The target is a lysozyme from Klebsiella.

Target sequence: CRKTPYYCPAGVLTVGIGSTSKVENRQYVEGEIAERWVNDLIRAEKCTNREFNGAAAPQKVFESMTDGTFNVGCTGLGWYTNGKGQKVRTTLWRHAQAGNWRGVCERLTDFVNSGGKRLQGLVNRREEFKAWCLSDPALKGAK

Starting minibinder sequence: NAKMIAEKDSLEDLKKLARRKAQTYIMIMNGVDELSEEELELAEKISEEMVEIYLKKMEEEEKQ

This is the structural model for those sequences.
Amino acid sequence: CRKTPYYCPAGVLTVGIGSTSKVENRQYVEGEIAERWVNDLIRAEKCTNREFNGAAAPQKVFESMTDGTFNVGCTGLGWYTNGKGQKVRTTLWRHAQAGNWRGVCERLTDFVNSGGKRLQGLVNRREEFKAWCLSDPALKGAK
Amino acid sequence: NAKMIAEKDSLEDLKKLARRKAQTYIMIMNGVDELSEEELELAEKISEEMVEIYLKKMEEEEKQ
């Protein structure tokens, strides 16, 4: 948490131990955040390659699927539980397996947070990412 | 295996992605829909570190 106005809902070690390392602790937390995000991103890349035909995907589609596996998880993007309690593959996954990359991009907005992230700015960024995906040069030439 | 940095042009795409994620993190942590100028500067610093760490890890993988 910074000097700027902020809200720390996760309680990022704000539990009152900060007097001994308030500034240093903040910088350490920033570095840990960056390292953790990168490790999670690399893990998401591996999932995209393994589960979503990533090596065949146009670059912006790959980036968008990897953002998806990062934010909702490898299982979250690839599977859902149907009304009978069964785990089944998502439509997005079927598109990726078939190489229907436009279909992949169009399905990115199907994935909502588990009800905990209702900020309008986050919703807007999901639409921006769908547009990013659809902007791939390979898709503009495909019909 | 495909990577977030597959081509030279991909570095700018990676930077934009890292910036978006850093901004998203701060928006969630601070409970806001728009970032102040100071929050944007913080997101930029975090995003630069993300990119630097990612590139270092990719170089390490290529040496294996």
């Amino acid at each position: 948490c910074r000097k700027t106005p902020y809200y720390c809902p996760a309680g990022v070690l704000t539990v009152g131990i900060g007097s001994t390392s308030k500034v240093e602790n903040r910088q350490y937390v920033e570095g840990e955040i960056a390292e953790r995000w990168v490790n999670d991103l690399i893990r998401a890349e591996k999932c995209t390659n393994r589960e979503f035909n990533g090596a065949a995907a146009p670059q912006k589609v790959f980036e968008s699927m990897t953002d998806g596996t990062f934010n909702v998880g490898c299982t979250g993007l690839g599977w859902y539980t149907n009304g009978k309690g069964q785990k089944v593959r998502t439509t997005l996954w079927r598109h990726a397996q078939a190489g229907n990359w436009r279909g992949v991009c169009e399905r990115l907005t199907d994935f909502v947070n588990s009800g905990g992230k209702r900020l309008q700015g986050l919703v807007n960024r999901r639409e921006e990412f769908k547009a990013w995906c659809l902007s791939d040069p390979a898709l503009k030439g495909a019909k | 295996n495909a990577k977030m940095i597959a081509e030279k042009d991909s570095l700018e795409d990676l930077k934009k992605l890292a910036r978006r994620k850093a901004q998203t993190y701060i928006m969630i942590m601070n409970g806001v829909d728009e970032l102040s100028e100071e929050e944007l500067e913080l997101a930029e610093k975090i995003s630069e570190e993300m990119v630097e760490i990612y590139l270092k890890k990719m170089e390490e993988e290529e040496k294996q």

Every structure and binding outcome described here is a computational prediction, not a measurement.

The first variant swaps glutamate 49 to methionine in the binder's second helix, where the glutamate only grazes target Glu30, Gly31 and Ala34. This swap should make binding tighter. Met49 rests against Glu30, probably replacing an unfavorable pairing of acids with nonpolar contact. The variant becomes the working design.

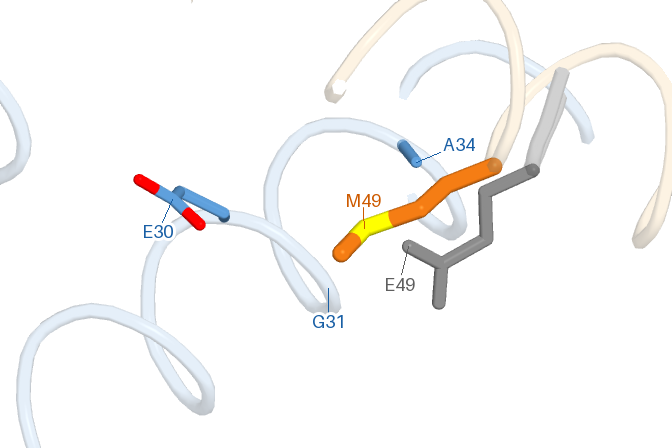
Glutamate 49 (gray) to methionine (orange), with target Glu30, Gly31 and Ala34 (blue). Dashes in these pictures mark polar contacts in a single prediction; the discussion ignores those that don't recur across predictions.

The next variant combines isoleucine 28 to valine in the first helix with tyrosine 54 to leucine in the second. Ile28 touches target Leu122, while Tyr54 lies against target Val38, Leu41 and Ile42 and hydrogen-bonds to Glu45. With both in place, the binder is predicted to bind far worse. No reliable pose emerges. Smaller side chains may leave gaps, but neither swap can be singled out.

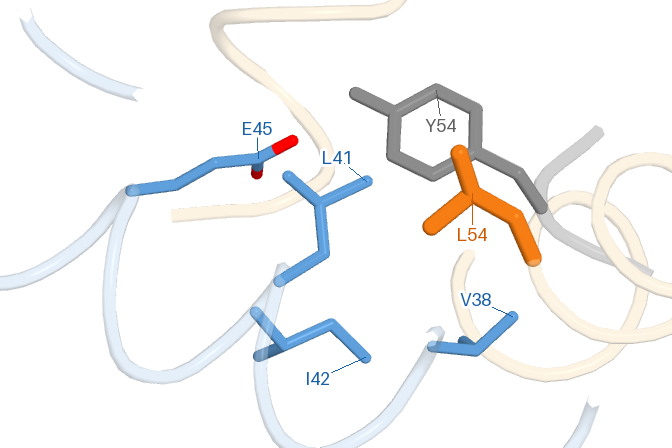
Tyrosine 54 to leucine, with target Val38, Leu41, Ile42 and Glu45.

Lysine 3 to arginine, in the N-terminal loop, comes with isoleucine 46 to glutamate in the second helix. The Lys3 backbone hydrogen-bonds to target Gln59, and Ile46 touches target Glu30 and Ile33. With these swaps, the modelled hold on the target loosens. Arg3 adds hydrogen bonds to target Gly54, Ala57 and Gln59, Glu46 bonds to the target Gly31 backbone, and binder Leu42 leaves Glu30. An acid near Glu30 may outweigh the new bonds, though the effects are not separated.

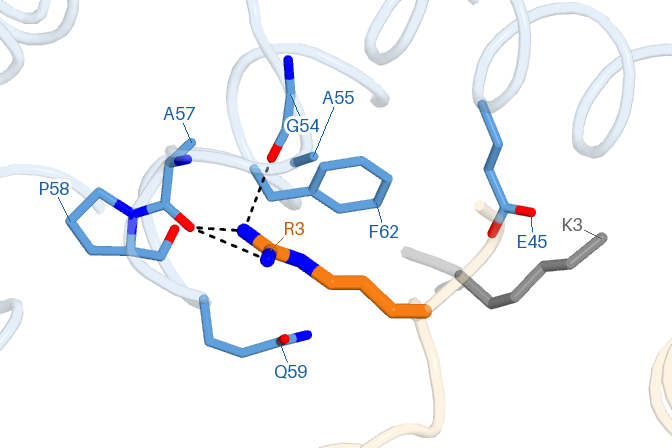
Lysine 3 to arginine, with target Gly54, Ala57, Gln59 and Phe62.

Alanine 2 to glutamate alters a loop residue that touches target Phe62 and bonds through its backbone to target Asn49. In this variant, predicted binding is weaker than in the working design. Glu2 merely leans on Asn49, binder Lys3 loses its backbone bond, and binder Ile5 moves against Phe62. The larger, charged residue seems to displace the loop.

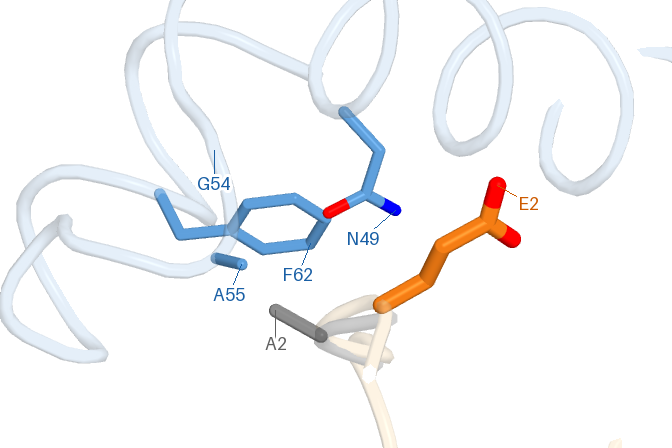
Alanine 2 to glutamate, with target Asn49, Gly54, Ala55 and Phe62.

Methionine 4 to glutamate is paired with isoleucine 28 to valine. Loop residue Met4 nestles among target Leu41, Glu45, Phe62, Glu63 and Thr66, and Ile28 meets target Leu122. Adding these swaps should make binding far weaker. The binder cannot be placed with confidence. A glutamate between target acids is a plausible cause, but Val28 may contribute.

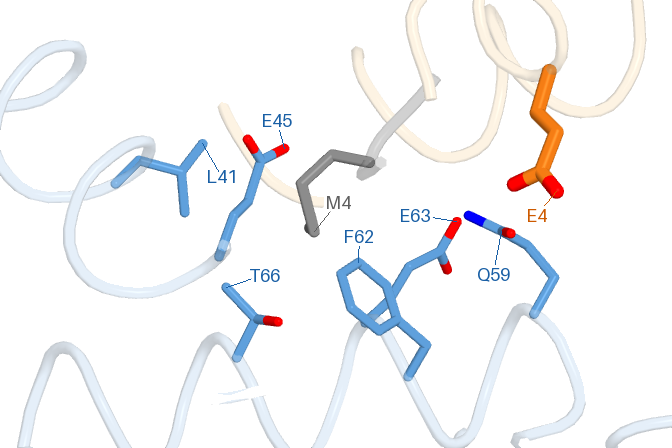
Methionine 4 to glutamate, overlaid on the earlier pose, with target Leu41, Glu45, Phe62 and Glu63.

Arginine 20 to alanine changes a first-helix residue that forms a salt bridge with target Asp67. With alanine in place, the binder is expected to bind worse. Ala20 touches target Phe129, but a methyl group is probably too small to fill this site.

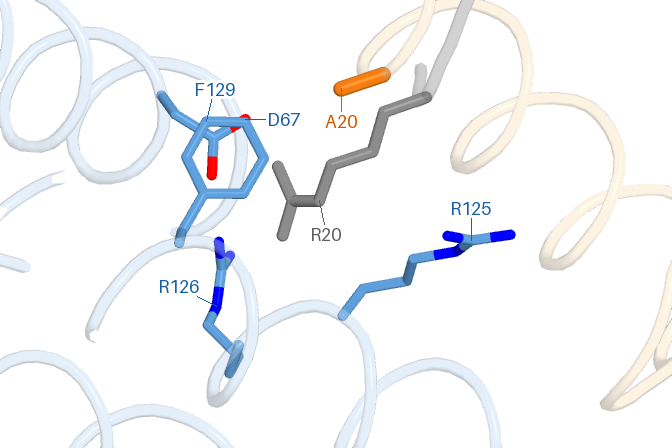
Arginine 20 to alanine, with target Asp67, Arg125, Arg126 and Phe129.

Alanine 2 to proline returns to the loop position beside target Asn49 and Phe62. With proline, the computed hold loosens greatly. No dependable pose results. Proline restricts the backbone and lacks an amide hydrogen, so it may keep the loop from settling.

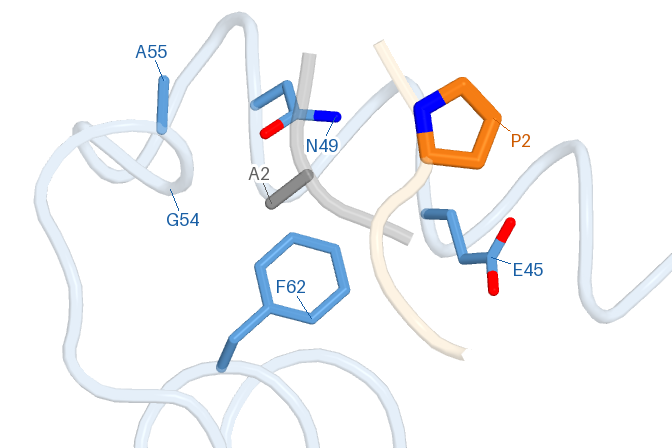
Alanine 2 to proline, with target Glu45, Asn49 and Phe62.

Arginine 20 to histidine again replaces the partner of target Asp67. In this variant, predicted binding is stronger than in the working design. His20 lies against target Arg125. The salt bridge thus appears dispensable, and a compact ring may fit better than either a long cation or a methyl group. His20 joins Met49 in the working design.

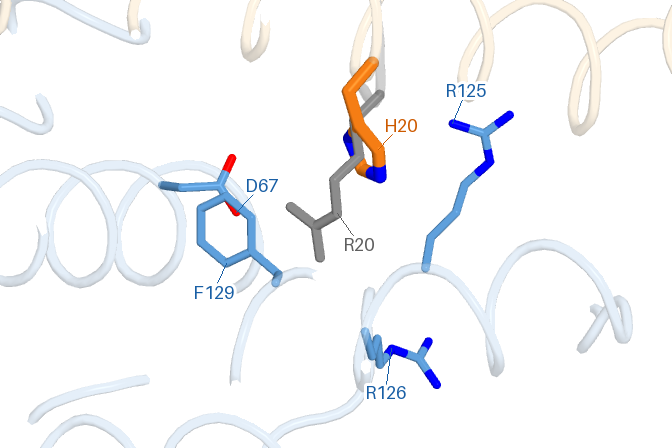
Arginine 20 to histidine, with target Asp67, Arg125, Arg126 and Phe129.

Leucine 42 to isoleucine reshapes a second-helix side chain touching target Glu30. The swap should make little difference to binding. Ile42 keeps that contact and reaches target Arg26, suggesting that either isomer serves. The working design retains leucine.

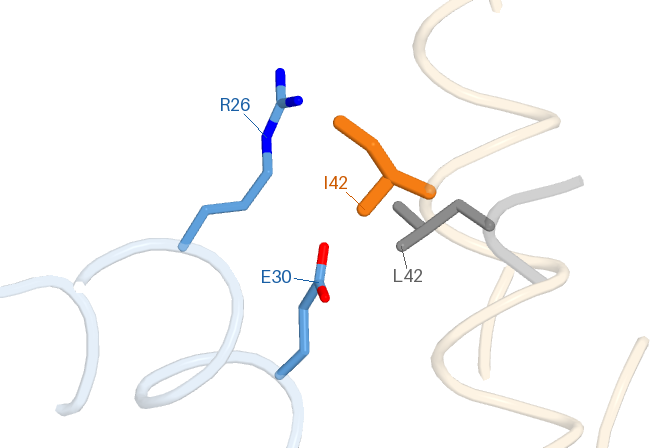
Leucine 42 to isoleucine, with target Arg26 and Glu30.

Tyrosine 25 to methionine replaces a first-helix ring lying against target Ile33 and Trp37. With methionine in place, the binder is predicted to bind about as well. Met25 keeps only Trp37, which binder Lys21 no longer touches. Nonpolar cover of the tryptophan may be sufficient. Tyrosine stays.

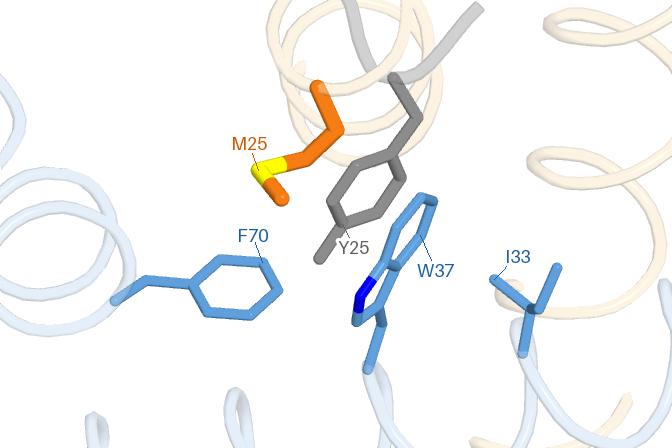
Tyrosine 25 to methionine, with target Ile33, Trp37 and Phe70.

Aspartate 33 to isoleucine falls in the loop between the helices, where the aspartate hydrogen-bonds to the backbone of target Gln120 and Gly121. With isoleucine, the modelled hold loosens sharply. The binder's placement becomes uncertain, probably because a hydrocarbon side chain cannot accept these anchoring bonds.

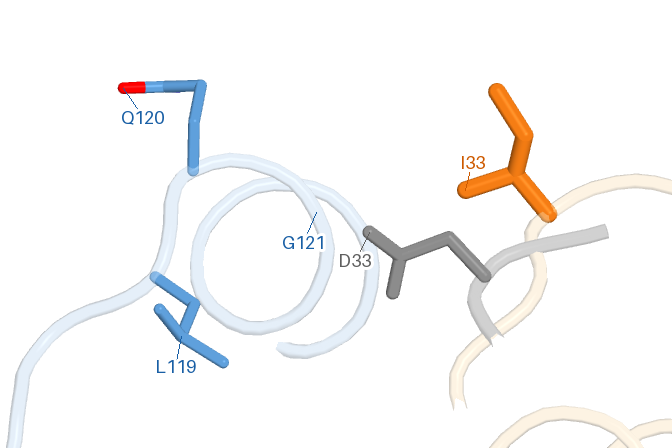
Aspartate 33 to isoleucine, with target Leu119, Gln120 and Gly121.

Glutamine 23 to proline changes a first-helix residue hydrogen-bonded to target Arg125. In this variant, computed binding is far weaker than in the working design. Pro23 scarcely reaches Arg125, the pose shifts, and binder Ala2 and Lys3 lose their backbone bonds to the target. Proline likely distorts the helix.

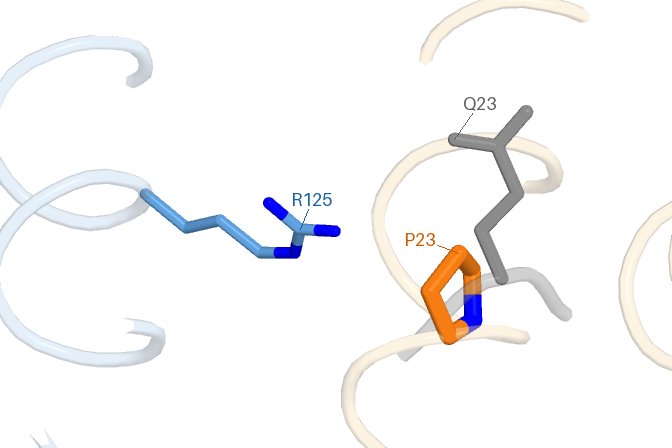
Glutamine 23 to proline, with target Arg125.

Tyrosine 54 to asparagine replaces the ring that spans target Val38, Leu41 and Ile42 and bonds to Glu45. This swap should make binding much weaker. Asn54 only brushes Val38, and binder residues 2 to 4 lose backbone bonds to the target. A short polar side chain presumably can neither cover the nonpolar patch nor reach Glu45.

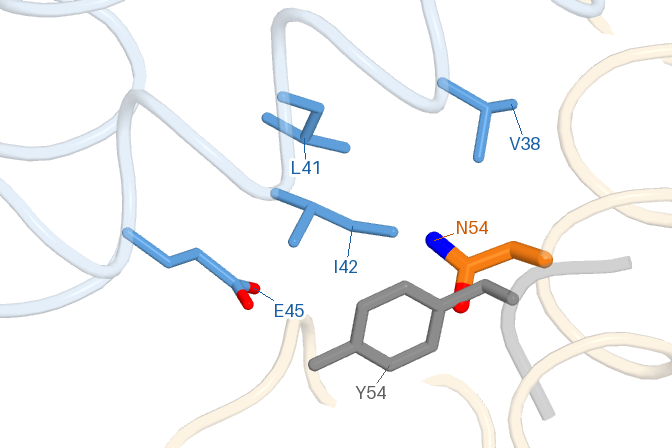
Tyrosine 54 to asparagine, with target Val38, Leu41, Ile42 and Glu45.

Glutamine 23 to glutamate puts a charge on the hydrogen-bond partner of target Arg125. With glutamate in place, the binder is expected to bind about the same. Glu23 forms a salt bridge with Arg125, while binder Lys3 takes over the bond to target Asn49 from Ala2. Either polar side chain seems to satisfy the arginine, and glutamine is retained.

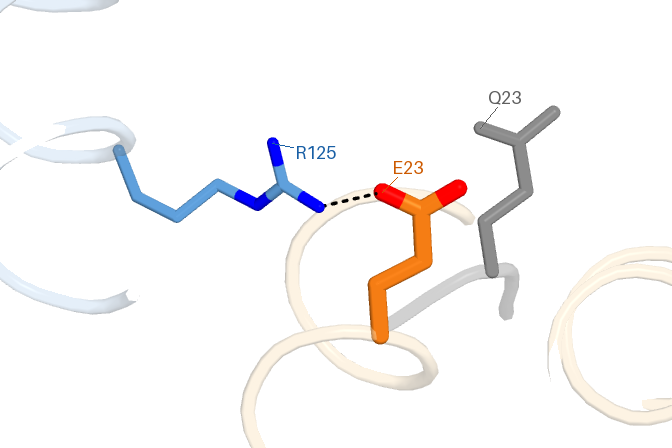
Glutamine 23 to glutamate, with target Arg125.

Serine 10 to glutamine, in the N-terminal loop, accompanies asparagine 30 to glutamine in the first helix. Ser10 skims target Gln59 and Glu63, and Asn30 has no consistent partner. With these swaps, the predicted hold loosens. Gln10 rests on Gln59, Gln30 remains unengaged, and the N-terminus rearranges as in the preceding variant. These contacts do not explain the decline.

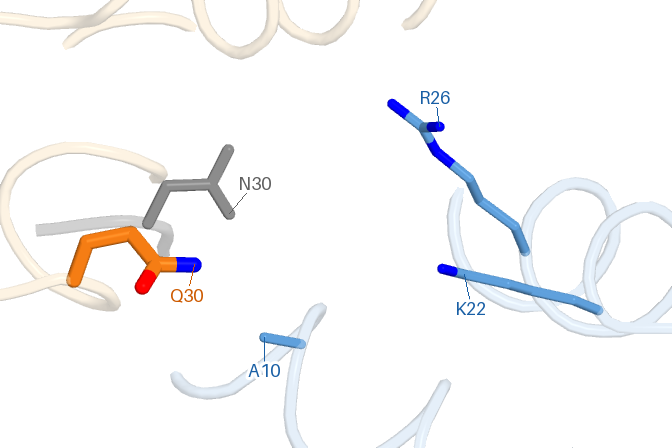
Asparagine 30 to glutamine, with target Ala10, Lys22 and Arg26.

Lysine 8 to isoleucine, in the N-terminal loop, accompanies lysine 21 to isoleucine in the first helix. Lys8 makes no lasting target contact, whereas Lys21 touches target Trp37 and Phe70, forms a salt bridge with Asp67 and hydrogen-bonds to Asn71. In this variant, predicted binding is far stronger than in the working design. The pose shifts, with Ile8 against target Glu63, Ile21 against Asp67 and Phe70, and the binder Lys3 backbone bonded to target Asn49. Burying isoleucine may cost less than burying lysine, but neither swap can be credited alone. Both are carried forward.

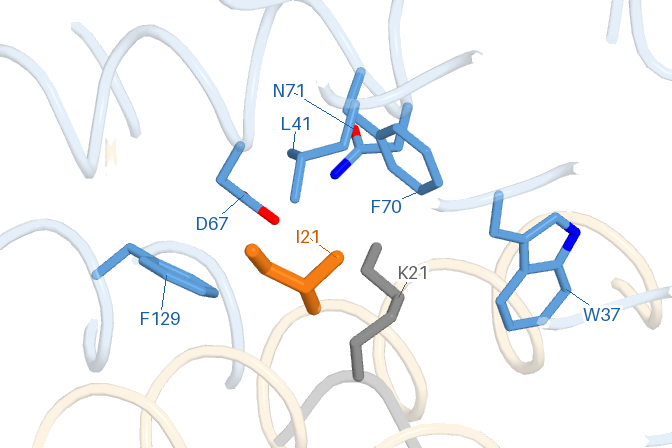
Lysine 21 to isoleucine, with target Trp37, Asp67, Phe70 and Asn71.

The best design overall carries Ile8, His20, Ile21 and Met49. It has a confidently modelled interface and is predicted to bind far better than the starting design.

Final sequence: NAKMIAEIDSLEDLKKLARHIAQTYIMIMNGVDELSEEELELAEKISEMMVEIYLKKMEEEEKQ

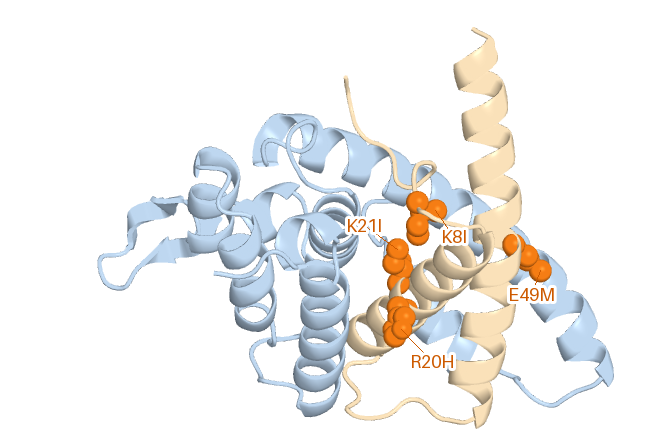
The final complex, with the target pale blue, the binder pale orange and side chains that differ from the start as orange spheres.

The predictions favor a binder that covers the target's nonpolar patches and anchors itself with hydrogen bonds. On the second helix, they favor tyrosine at 54, spanning target Val38, Ile42 and Glu45, and nonpolar residues at 42, 49 and probably 46, near target Glu30. On the first, they favor histidine at 20, which in the final pose meets target Glu128 and Phe129, glutamine or glutamate at 23 for target Arg125, and a bulky residue at 25 for target Trp37. Isoleucines at 8 and 21 are favored as a pair. In the loops, Asp33 engages the target backbone, and the N-terminal backbone bonds to target Glu45, Asn49 and Gln59. The predictions disfavor proline at 2 or 23, glutamate at 2, alanine at 20, isoleucine at 33, a short side chain at 54 and, more tentatively, acids facing the target's glutamates.